# Antibody recognition of holin

Target, holin: MARHEWSRLYKTAAWRRLREYQLSLQPLCEFCLRTEDVTAADIVDHIKAHKGDLELFHDPSNLQSLCKHHHDSAKR

Starting Fv, with heavy (HC) and light (LC) chains each numbered sequentially: VH: QVQLVQSGAEVKKPGASVKVSCKASGYDITDFTIHWVRQAPGQGLEWIGKIDPEDGSTHFNQKFEDRATLTVDRSTSTVYMELSSLRSEDTAVYYCAKAQLGGLSYWGQGTTVTVSS VL: DIQMTQSPSSLSASVGDRVTITCRTSGNVLSLLAWYQQKPGKAPKLLIYNANSLADAVPSRFSGSGSGTDYTLTISSLQPEDFATYYCQHFYTLTKTFGGGTKVEIK

Structure prediction before any mutation:
């Protein structure tokens, strides 16, 4: 799967359900919690880069809950 | 024992800057986010911003975003807050505080900053 | 931004009274709310975190309750050392806004 095609995976009903599931389990930003700071999460990201691997993309154990700040910092 | 010790009182003129230090002891400063809060005379608490001492990342109350800077010196276990372009309404006590489990569990003693002409 | 409204802004009470202070938020903060006590000339002291969890060494007469947009701090039997100003603070967003405070005075 080409790199630009990966953006389509995030627009699927399957992804929406995975995101909702992850946020129900971990509603807090996991990176804020590392320094005992608390912020609600609003982004679900992959722990291990999926690189178009559909099994890794859909693996619930490969998800983490982040606030926008930590999500944007990690993309640097 | 956890302790946050702040630098002493400051008197500044409008337009100047102030830099307040907050030295942490009794824990590894990189393990906990530091928040800054101020209180003008007779007023309530106002949240300024926070710094993650591990990587130096910051977030500010929008009101202060253009004038406030937070930094950390890990070698001295000290965080700094700098507020520029001071006005009389910046007269306040400034506190640093350590985050813990959804609250600010330990506070510095406060640093009085007076801005007057 | 989440707006925080504390009520009342002040109250007078006697030792032994049950005191209730409320904090209302403009949006759901998921019980990510702390309560602080502050005495004149002193830094605030954390009382309650996560809406209802008692901080270390805080007397059990203090309790927190509520969810969503409505939160309450209760002092079950007011003591002389409890005359102070109380603040709520949310942790829901990156900006950790405080309420306006409630001053508890001796009647």
């Amino acid at each position: 799967m080409a790199r630009h095609e990966w953006s389509r995976l995030y627009k699927t009903a399957a992804w929406r359900r995975l995101r909702e599931y992850q946020l129900s389990l971990q509603p807090l930003c996991e990176f804020c919690l590392r320094t005992e700071d608390v912020t609600a999460a609003d982004i679900v990201d992959h722990i291990k880069a999926h690189k178009g691997d559909l099994e890794l993309f859909h693996d619930p154990s490969n998800l983490q809950s982040l606030c926008k700040h930590h999500h944007d910092s990690a993309k640097r | 024992q956890v302790q946050l010790v702040q630098s002493g009182a400051e008197v500044k003129k409008p337009g100047a800057s102030v830099k307040v230090s907050c030295k942490a002891s009794g824990y590894d400063i990189t393990d906990f986010t530091i928040h800054w809060v101020r209180q003008a005379p007779g007023q309530g608490l106002e949240w300024i911003g926070k710094i993650d001492p591990e990587d130096g990342s910051t977030h500010f109350n929008q009101k202060f975003e253009d004038r406030a800077t937070l930094t950390v010196d890990r070698s001295t276990s000290t965080v700094y807050m700098e507020l520029s372009s001071l006005r009389s309404e910046d007269t306040a006590v400034y506190y640093c505080a350590k985050a813990q489990l959804g609250g600010l569990s330990y506070w510095g003693q406060g640093t009085t900053v007076t801005v007057s002409s | 931004d989440i707006q925080m409204t504390q009520s009342p802004s002040s109250l007078s009470a006697s030792v032994g009274d049950r005191v209730t202070i409320t904090c209302r938020t403009s949006g759901n903060v998921l019980s990510l709310l702390a309560w602080y006590q502050q005495k004149p000339g002193k830094a605030p002291k954390l009382l309650i975190y996560n809406a209802n969890s008692l901080a270390d060494a805080v007397p059990s007469r203090f309790s927190g309750s509520g969810s969503g947009t409505d939160y309450t701090l209760t002092i079950s039997s007011l003591q002389p050392e409890d005359f102070a100003t109380y603040y709520c603070q949310h942790f829901y967003t990156l900006t950790k806004t405080f309420g306006g405070g409630t001053k508890v005075e001796i009647k």

All structures here are computed, and each effect comes from comparing predicted interfaces rather than from measurement.

1. HC L101D replaces a CDR-H3 leucine that rests against target E36 and shares a backbone hydrogen bond with it. The mutation seems to diminish predicted affinity and is dropped. No reliable binding mode emerges, perhaps because a carboxylate is unwelcome this close to a glutamate.

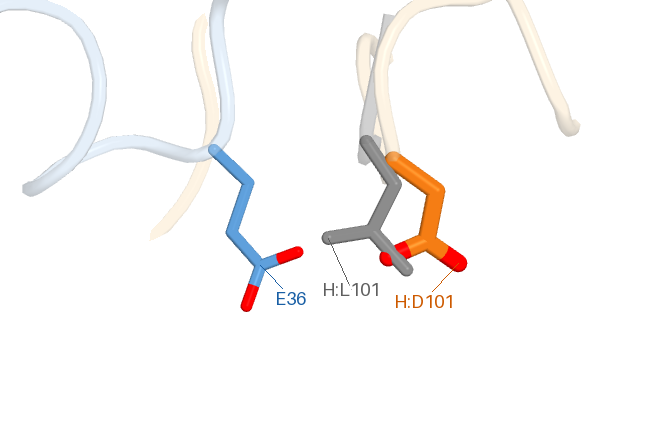
HC L101D near target E36, with the old side chain gray, the new one orange and target residues blue. Here and below, any dashes link polar atoms that lie close in one sampled model; the discussion ignores those that don't recur across predictions.

2. HC S57D alters a CDR-H2 serine that only grazes target H69. The variant is predicted to bind more tightly and becomes the parent. The aspartate lies against H69 and hydrogen-bonds to it, probably because a carboxylate reaches farther than a hydroxyl and pairs well with imidazole.

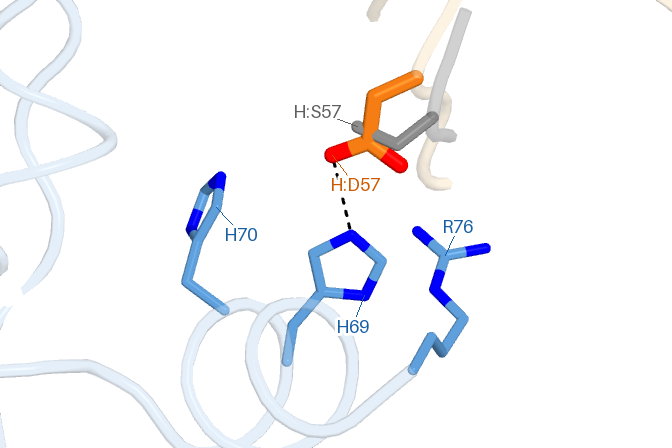
HC S57D with target H69, H70 and R76.

3. HC T33I changes a CDR-H1 threonine that packs against target D37 and hydrogen-bonds to target T35 through both backbone and side chain. The modelled hold on the target loosens greatly, and the parent stays. The complex becomes uncertain, plausibly because isoleucine keeps the branching but adds bulk and lacks the hydroxyl.

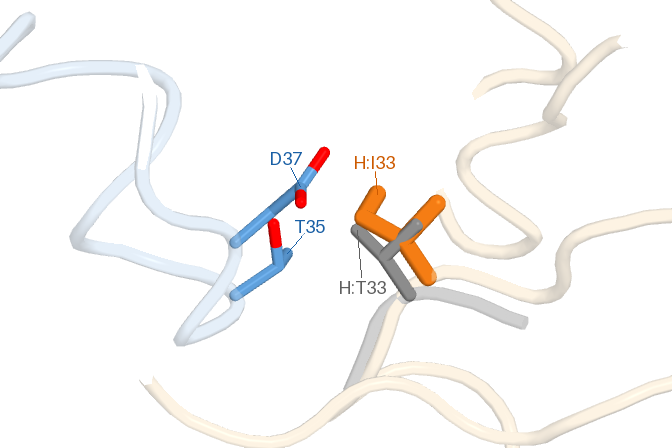
HC T33I with target T35 and D37.

4. LC Y92M replaces a CDR-L3 tyrosine that lies against target A40, their backbones hydrogen-bonded. Predicted affinity stays about level, so tyrosine remains. Methionine preserves both interactions, suggesting that the aromatic ring is dispensable.

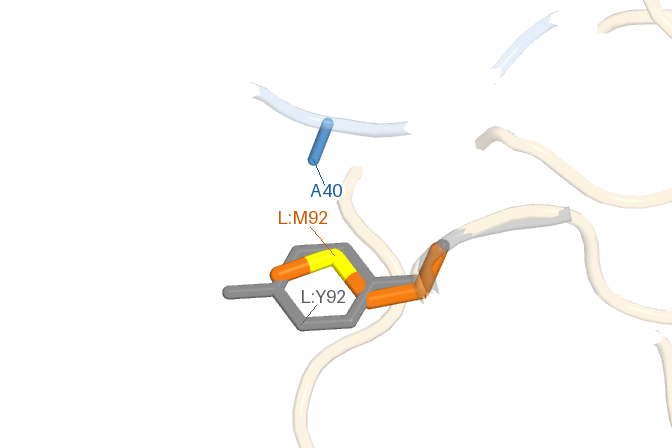
LC Y92M beside target A40.

5. HC H35N is combined with LC L32R/Y92D. The histidine hydrogen-bonds to target D37, the CDR-L1 leucine covers target L28, V38 and A40, and the tyrosine meets A40. The set seems to diminish predicted affinity sharply and is discarded. The variant cannot be placed reliably. Charge on a nonpolar patch and a shorter partner for D37 are both possible causes.

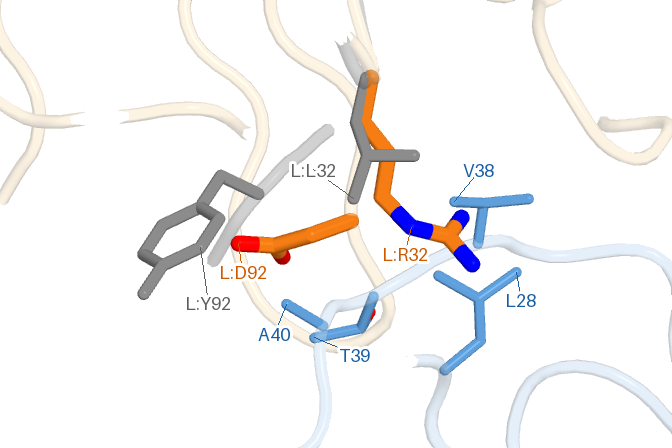
LC L32R/Y92D overlaid on the parent's pose, with target L28, V38, T39 and A40.

6. HC T30N/K50R is combined with LC F91W. In the parent, HC T30 brushes target T35, HC K50 forms a salt bridge with target D37, and LC F91 packs against target V38. This variant is expected to bind more loosely and is not kept. Its orientation is unresolved. Larger side chains may crowd D37 and V38, but no single mutation can be blamed.

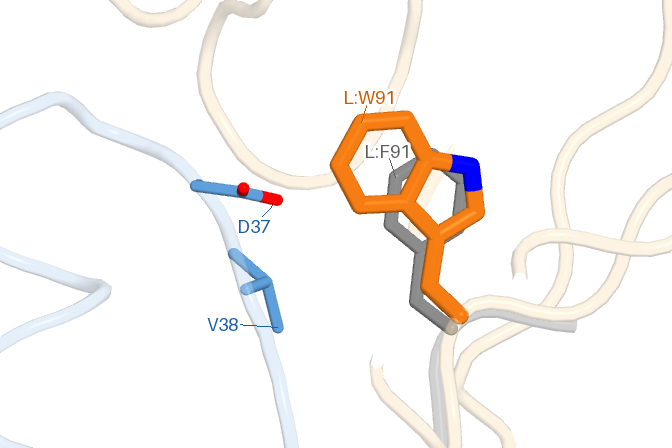
LC F91W with target D37 and V38.

7. LC Y92W returns to the tyrosine against target A40. With tryptophan, the computed hold loosens markedly, and the parent stands. No dependable complex is found. Since flexible methionine is tolerated, the broad, rigid indole may fit poorly.

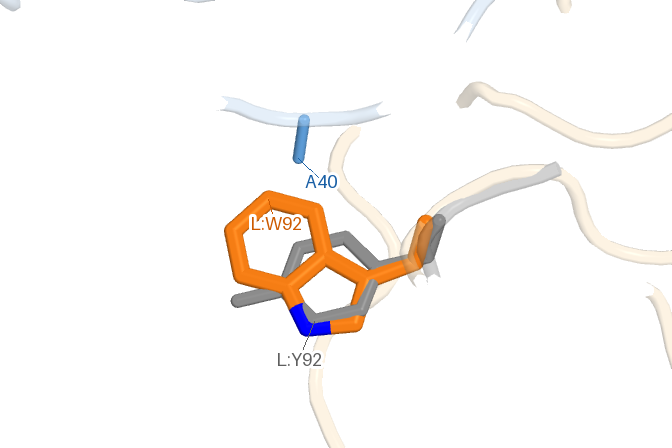
LC Y92W beside target A40.

8. LC Y92R puts a positive charge at the same A40 contact. Predicted affinity rises, making this variant the parent. Arginine keeps the backbone hydrogen bond and forms a salt bridge with target D42. Flexibility combined with a complementary charge probably explains its advantage over methionine and tryptophan.

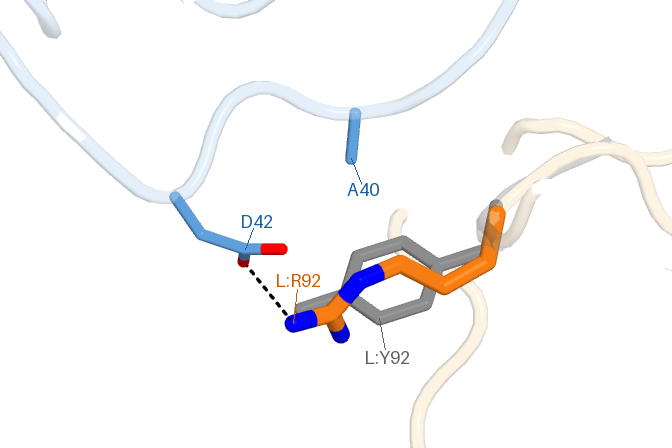
LC Y92R with target A40 and D42.

9. HC F32W enlarges the CDR-H1 ring that leans on target E36. It seems to diminish modelled affinity severely, and phenylalanine is retained. The prediction settles on no clear arrangement, possibly because extra bulk disturbs the neighbouring hydrogen bonds of HC T33.

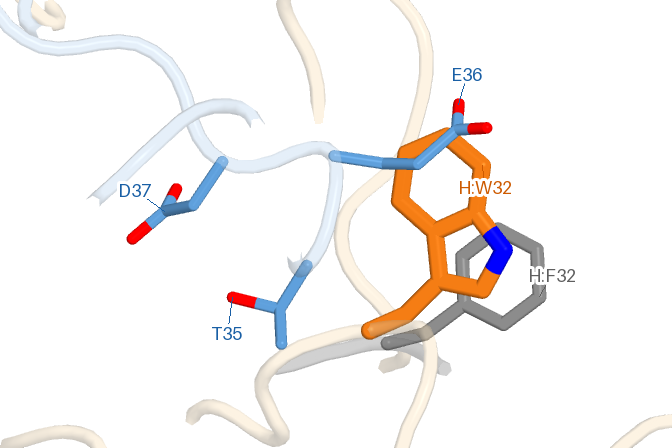
HC F32W overlaid on the parent's pose, with target T35, E36 and D37.

10. HC D28T/E54K/Q100R changes two acidic residues with no steady target contact and a glutamine that skims target E36. The variant is predicted to bind more tightly and is the new parent. HC T28 makes no lasting contact, K54 grazes target T35, and R100 still only skims E36, while LC R92 loses its salt bridge. These contacts do not explain the gain. A more positive binder may simply suit the acidic loop carrying E36 and D37.

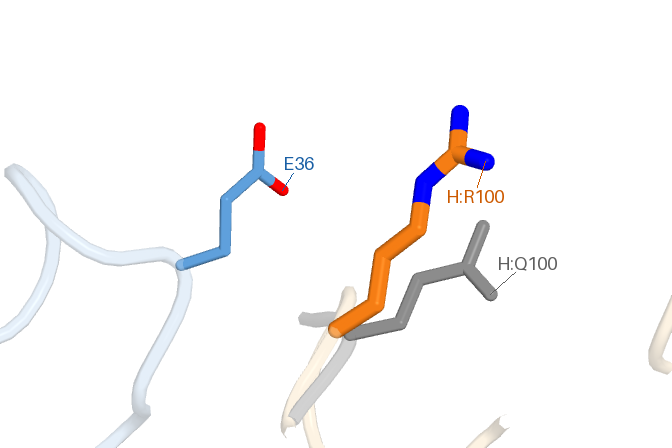
HC Q100R near target E36.

11. HC R100Q reverts the arginine at the fringe of target E36. The predicted hold is essentially unchanged, so the parent keeps arginine. Glutamine makes the same glancing contact. The previous gain therefore probably comes from HC D28T, E54K or both.

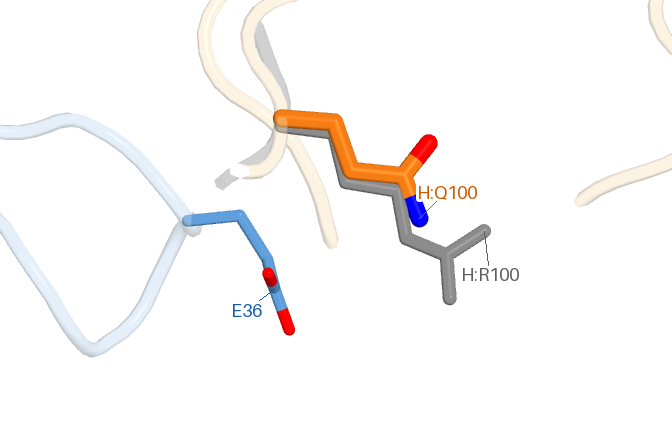
HC R100Q near target E36.

12. HC L101D is tried again, in a parent whose leucine now only brushes target E36 and V38. Computed affinity stays roughly level, and leucine remains. The aspartate sits near the like charge of E36, while LC R92 regains its packing on target A40 and its salt bridge with D42. That compensation, or the leucine's reduced role, may explain the difference from step 1.

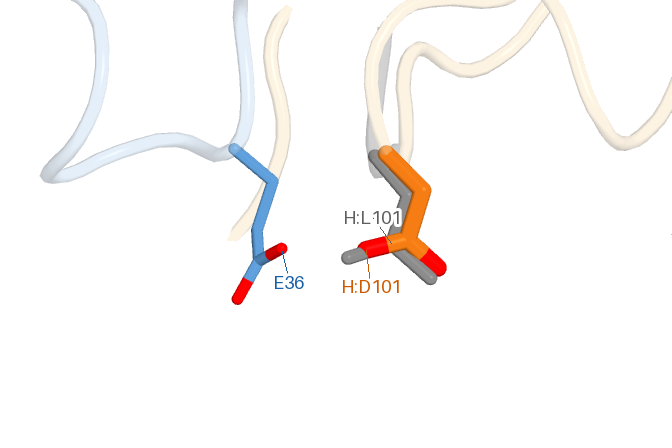
HC L101D near target E36.

13. LC L94V shortens a CDR-L3 leucine packed against target T39 and H69. It seems to leave predicted affinity intact and is not carried forward. Valine only lightly touches T39, C67 and H69, but LC R92 again recovers its packing and salt bridge, perhaps offsetting the looser fit.

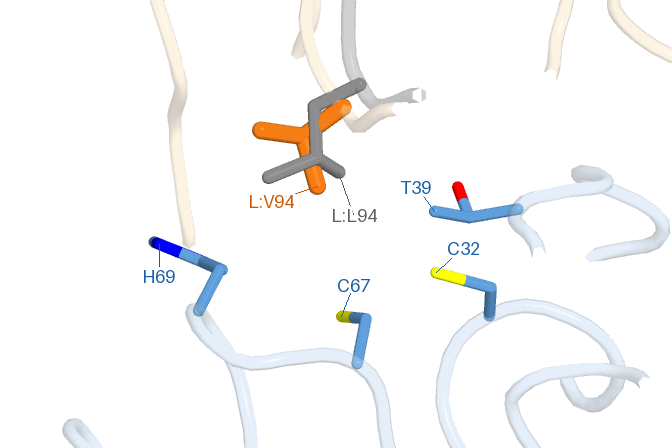
LC L94V with target C32, T39, C67 and H69.

14. LC L32F replaces the leucine covering target L28, V38 and A40. The variant is expected to bind more loosely, so leucine is kept. Phenylalanine touches the same residues, leaving the loss unexplained by contacts alone. A flat ring may match this aliphatic patch less well.

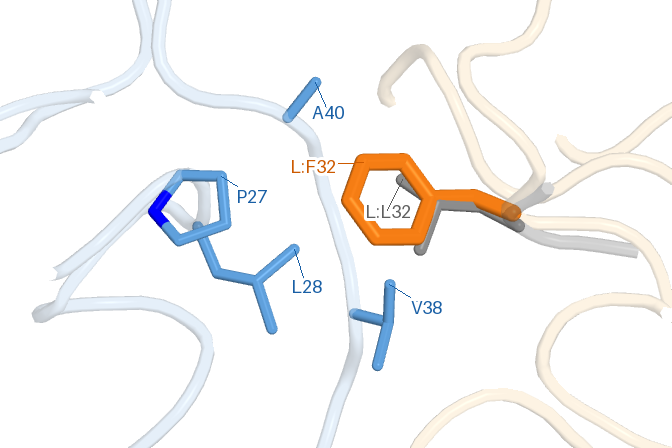
LC L32F with target P27, L28, V38 and A40.

15. HC A99L is combined with LC F91L/L94G. The CDR-H3 alanine abuts target D37, the phenylalanine meets target V38, and the leucine meets target T39 and H69. The modelled hold loosens drastically, and the set is rejected. No credible placement results. Crowding at D37 and lost CDR-L3 packing could each contribute.

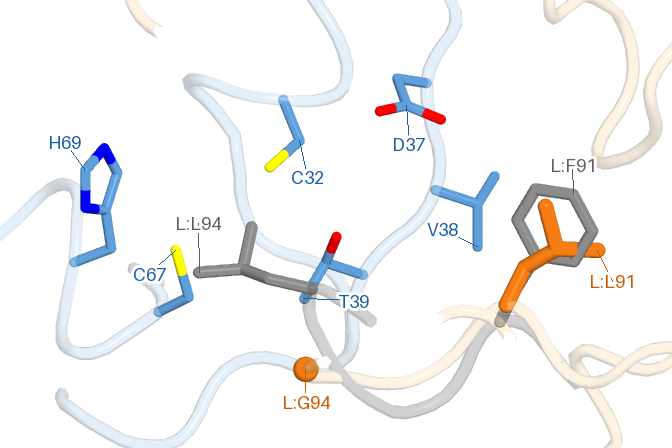
LC F91L/L94G overlaid on the parent's pose, with target C32, D37, V38, T39, C67 and H69.

16. HC T33L/R100K is combined with LC K96V. The threonine engages target T35 and D37, the arginine skims target E36, and the lysine hydrogen-bonds to target T39 and the backbone of V38. Predicted affinity falls steeply, and the parent is retained. The binding geometry is left in doubt. Replacing hydrogen-bonding side chains with hydrocarbon is a likely cause, in keeping with step 3.

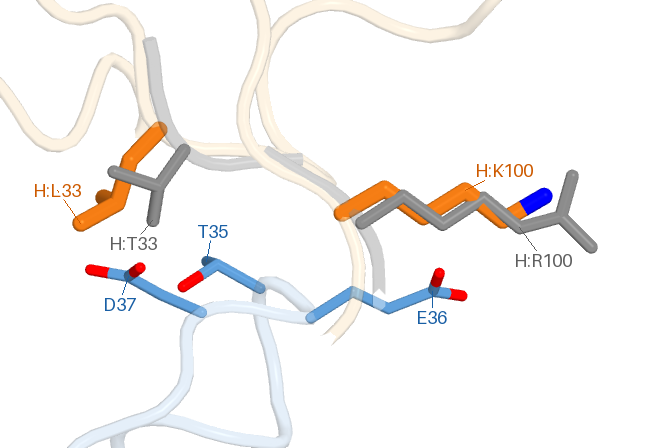
HC T33L/R100K with target T35, E36 and D37.

17. HC A99K lengthens the alanine against target D37. It seems to diminish predicted affinity greatly and is dropped. No well-defined complex appears, despite the complementary charge. There is probably little room here, and D37 already has partners in HC H35 and K50.

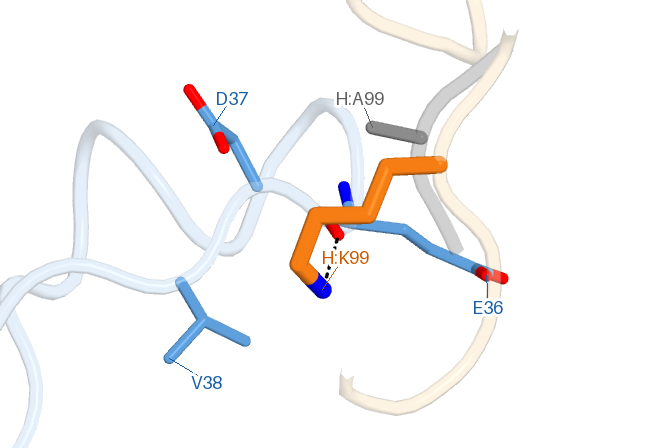
HC A99K with target E36, D37 and V38.

18. HC F32I/T33R is combined with LC F91N, changing the contacts with target E36, with T35 and D37, and with V38, respectively. The variant is predicted to bind far more loosely and is set aside. HC R33 forms a salt bridge with D37 and a hydrogen bond to target H70, LC N91 still meets V38, and LC R92 recovers its packing and salt bridge. However, the hydrogen bonds to T35 vanish, and HC I32 leaves E36 and merely grazes T35. The new polar pairs apparently cannot make up for the original fit.

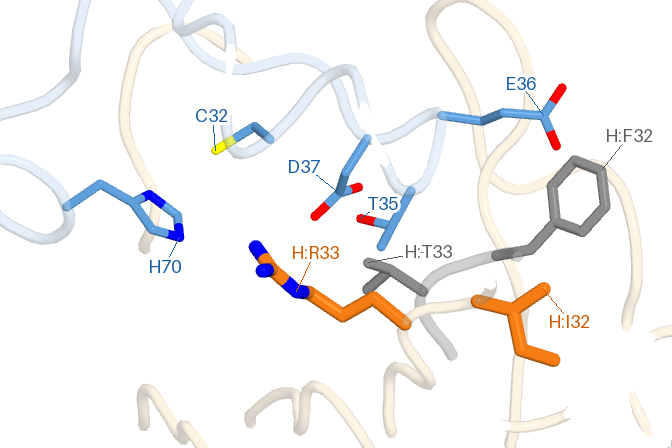
HC F32I/T33R with target C32, T35, E36, D37 and H70.

The best design carries HC D28T/E54K/S57D/Q100R and LC Y92R. It is predicted to bind far better than the starting antibody, with moderate confidence in its interface.

Final sequence: VH: QVQLVQSGAEVKKPGASVKVSCKASGYTITDFTIHWVRQAPGQGLEWIGKIDPKDGDTHFNQKFEDRATLTVDRSTSTVYMELSSLRSEDTAVYYCAKARLGGLSYWGQGTTVTVSS VL: DIQMTQSPSSLSASVGDRVTITCRTSGNVLSLLAWYQQKPGKAPKLLIYNANSLADAVPSRFSGSGSGTDYTLTISSLQPEDFATYYCQHFRTLTKTFGGGTKVEIK

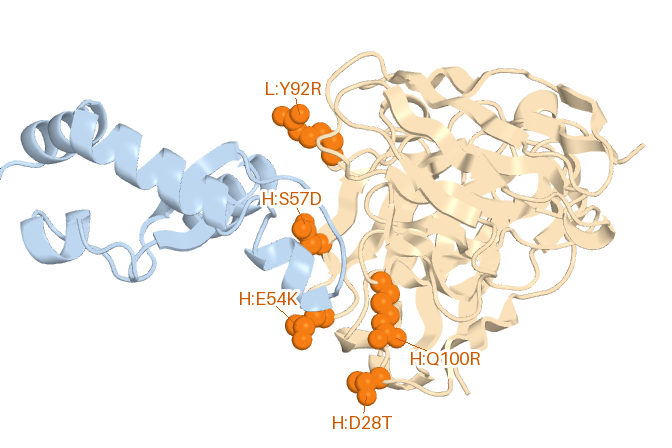
The final complex, with holin pale blue, the antibody pale orange and mutated side chains as orange spheres.

The predictions favor a close fit around holin residues T35 to A40. On the heavy chain, this means phenylalanine at 32 against E36, threonine at 33 hydrogen-bonded to T35, and H35, K50 and a small residue at 99 around D37. On the light chain, it means leucine at 32 on the nonpolar patch, phenylalanine at 91 on V38, and lysine at 96 bonded to V38 and T39. Support for HC H35 and K50 and for LC F91 and K96 rests only on contacts and combined mutations.

The modelled gains lie at the edges: aspartate at HC 57 for target H69 and H70, less negative charge across HC 28 and 54, and arginine at LC 92, although its salt bridge with target D42 is absent from the final model. HC 100 accepts glutamine or arginine, and LC 94 leucine or valine. The predictions disfavor tryptophan at HC 32 or LC 92, phenylalanine at LC 32, a long side chain at HC 99, and bulkier replacements for HC T33, even when the new charge complements the target.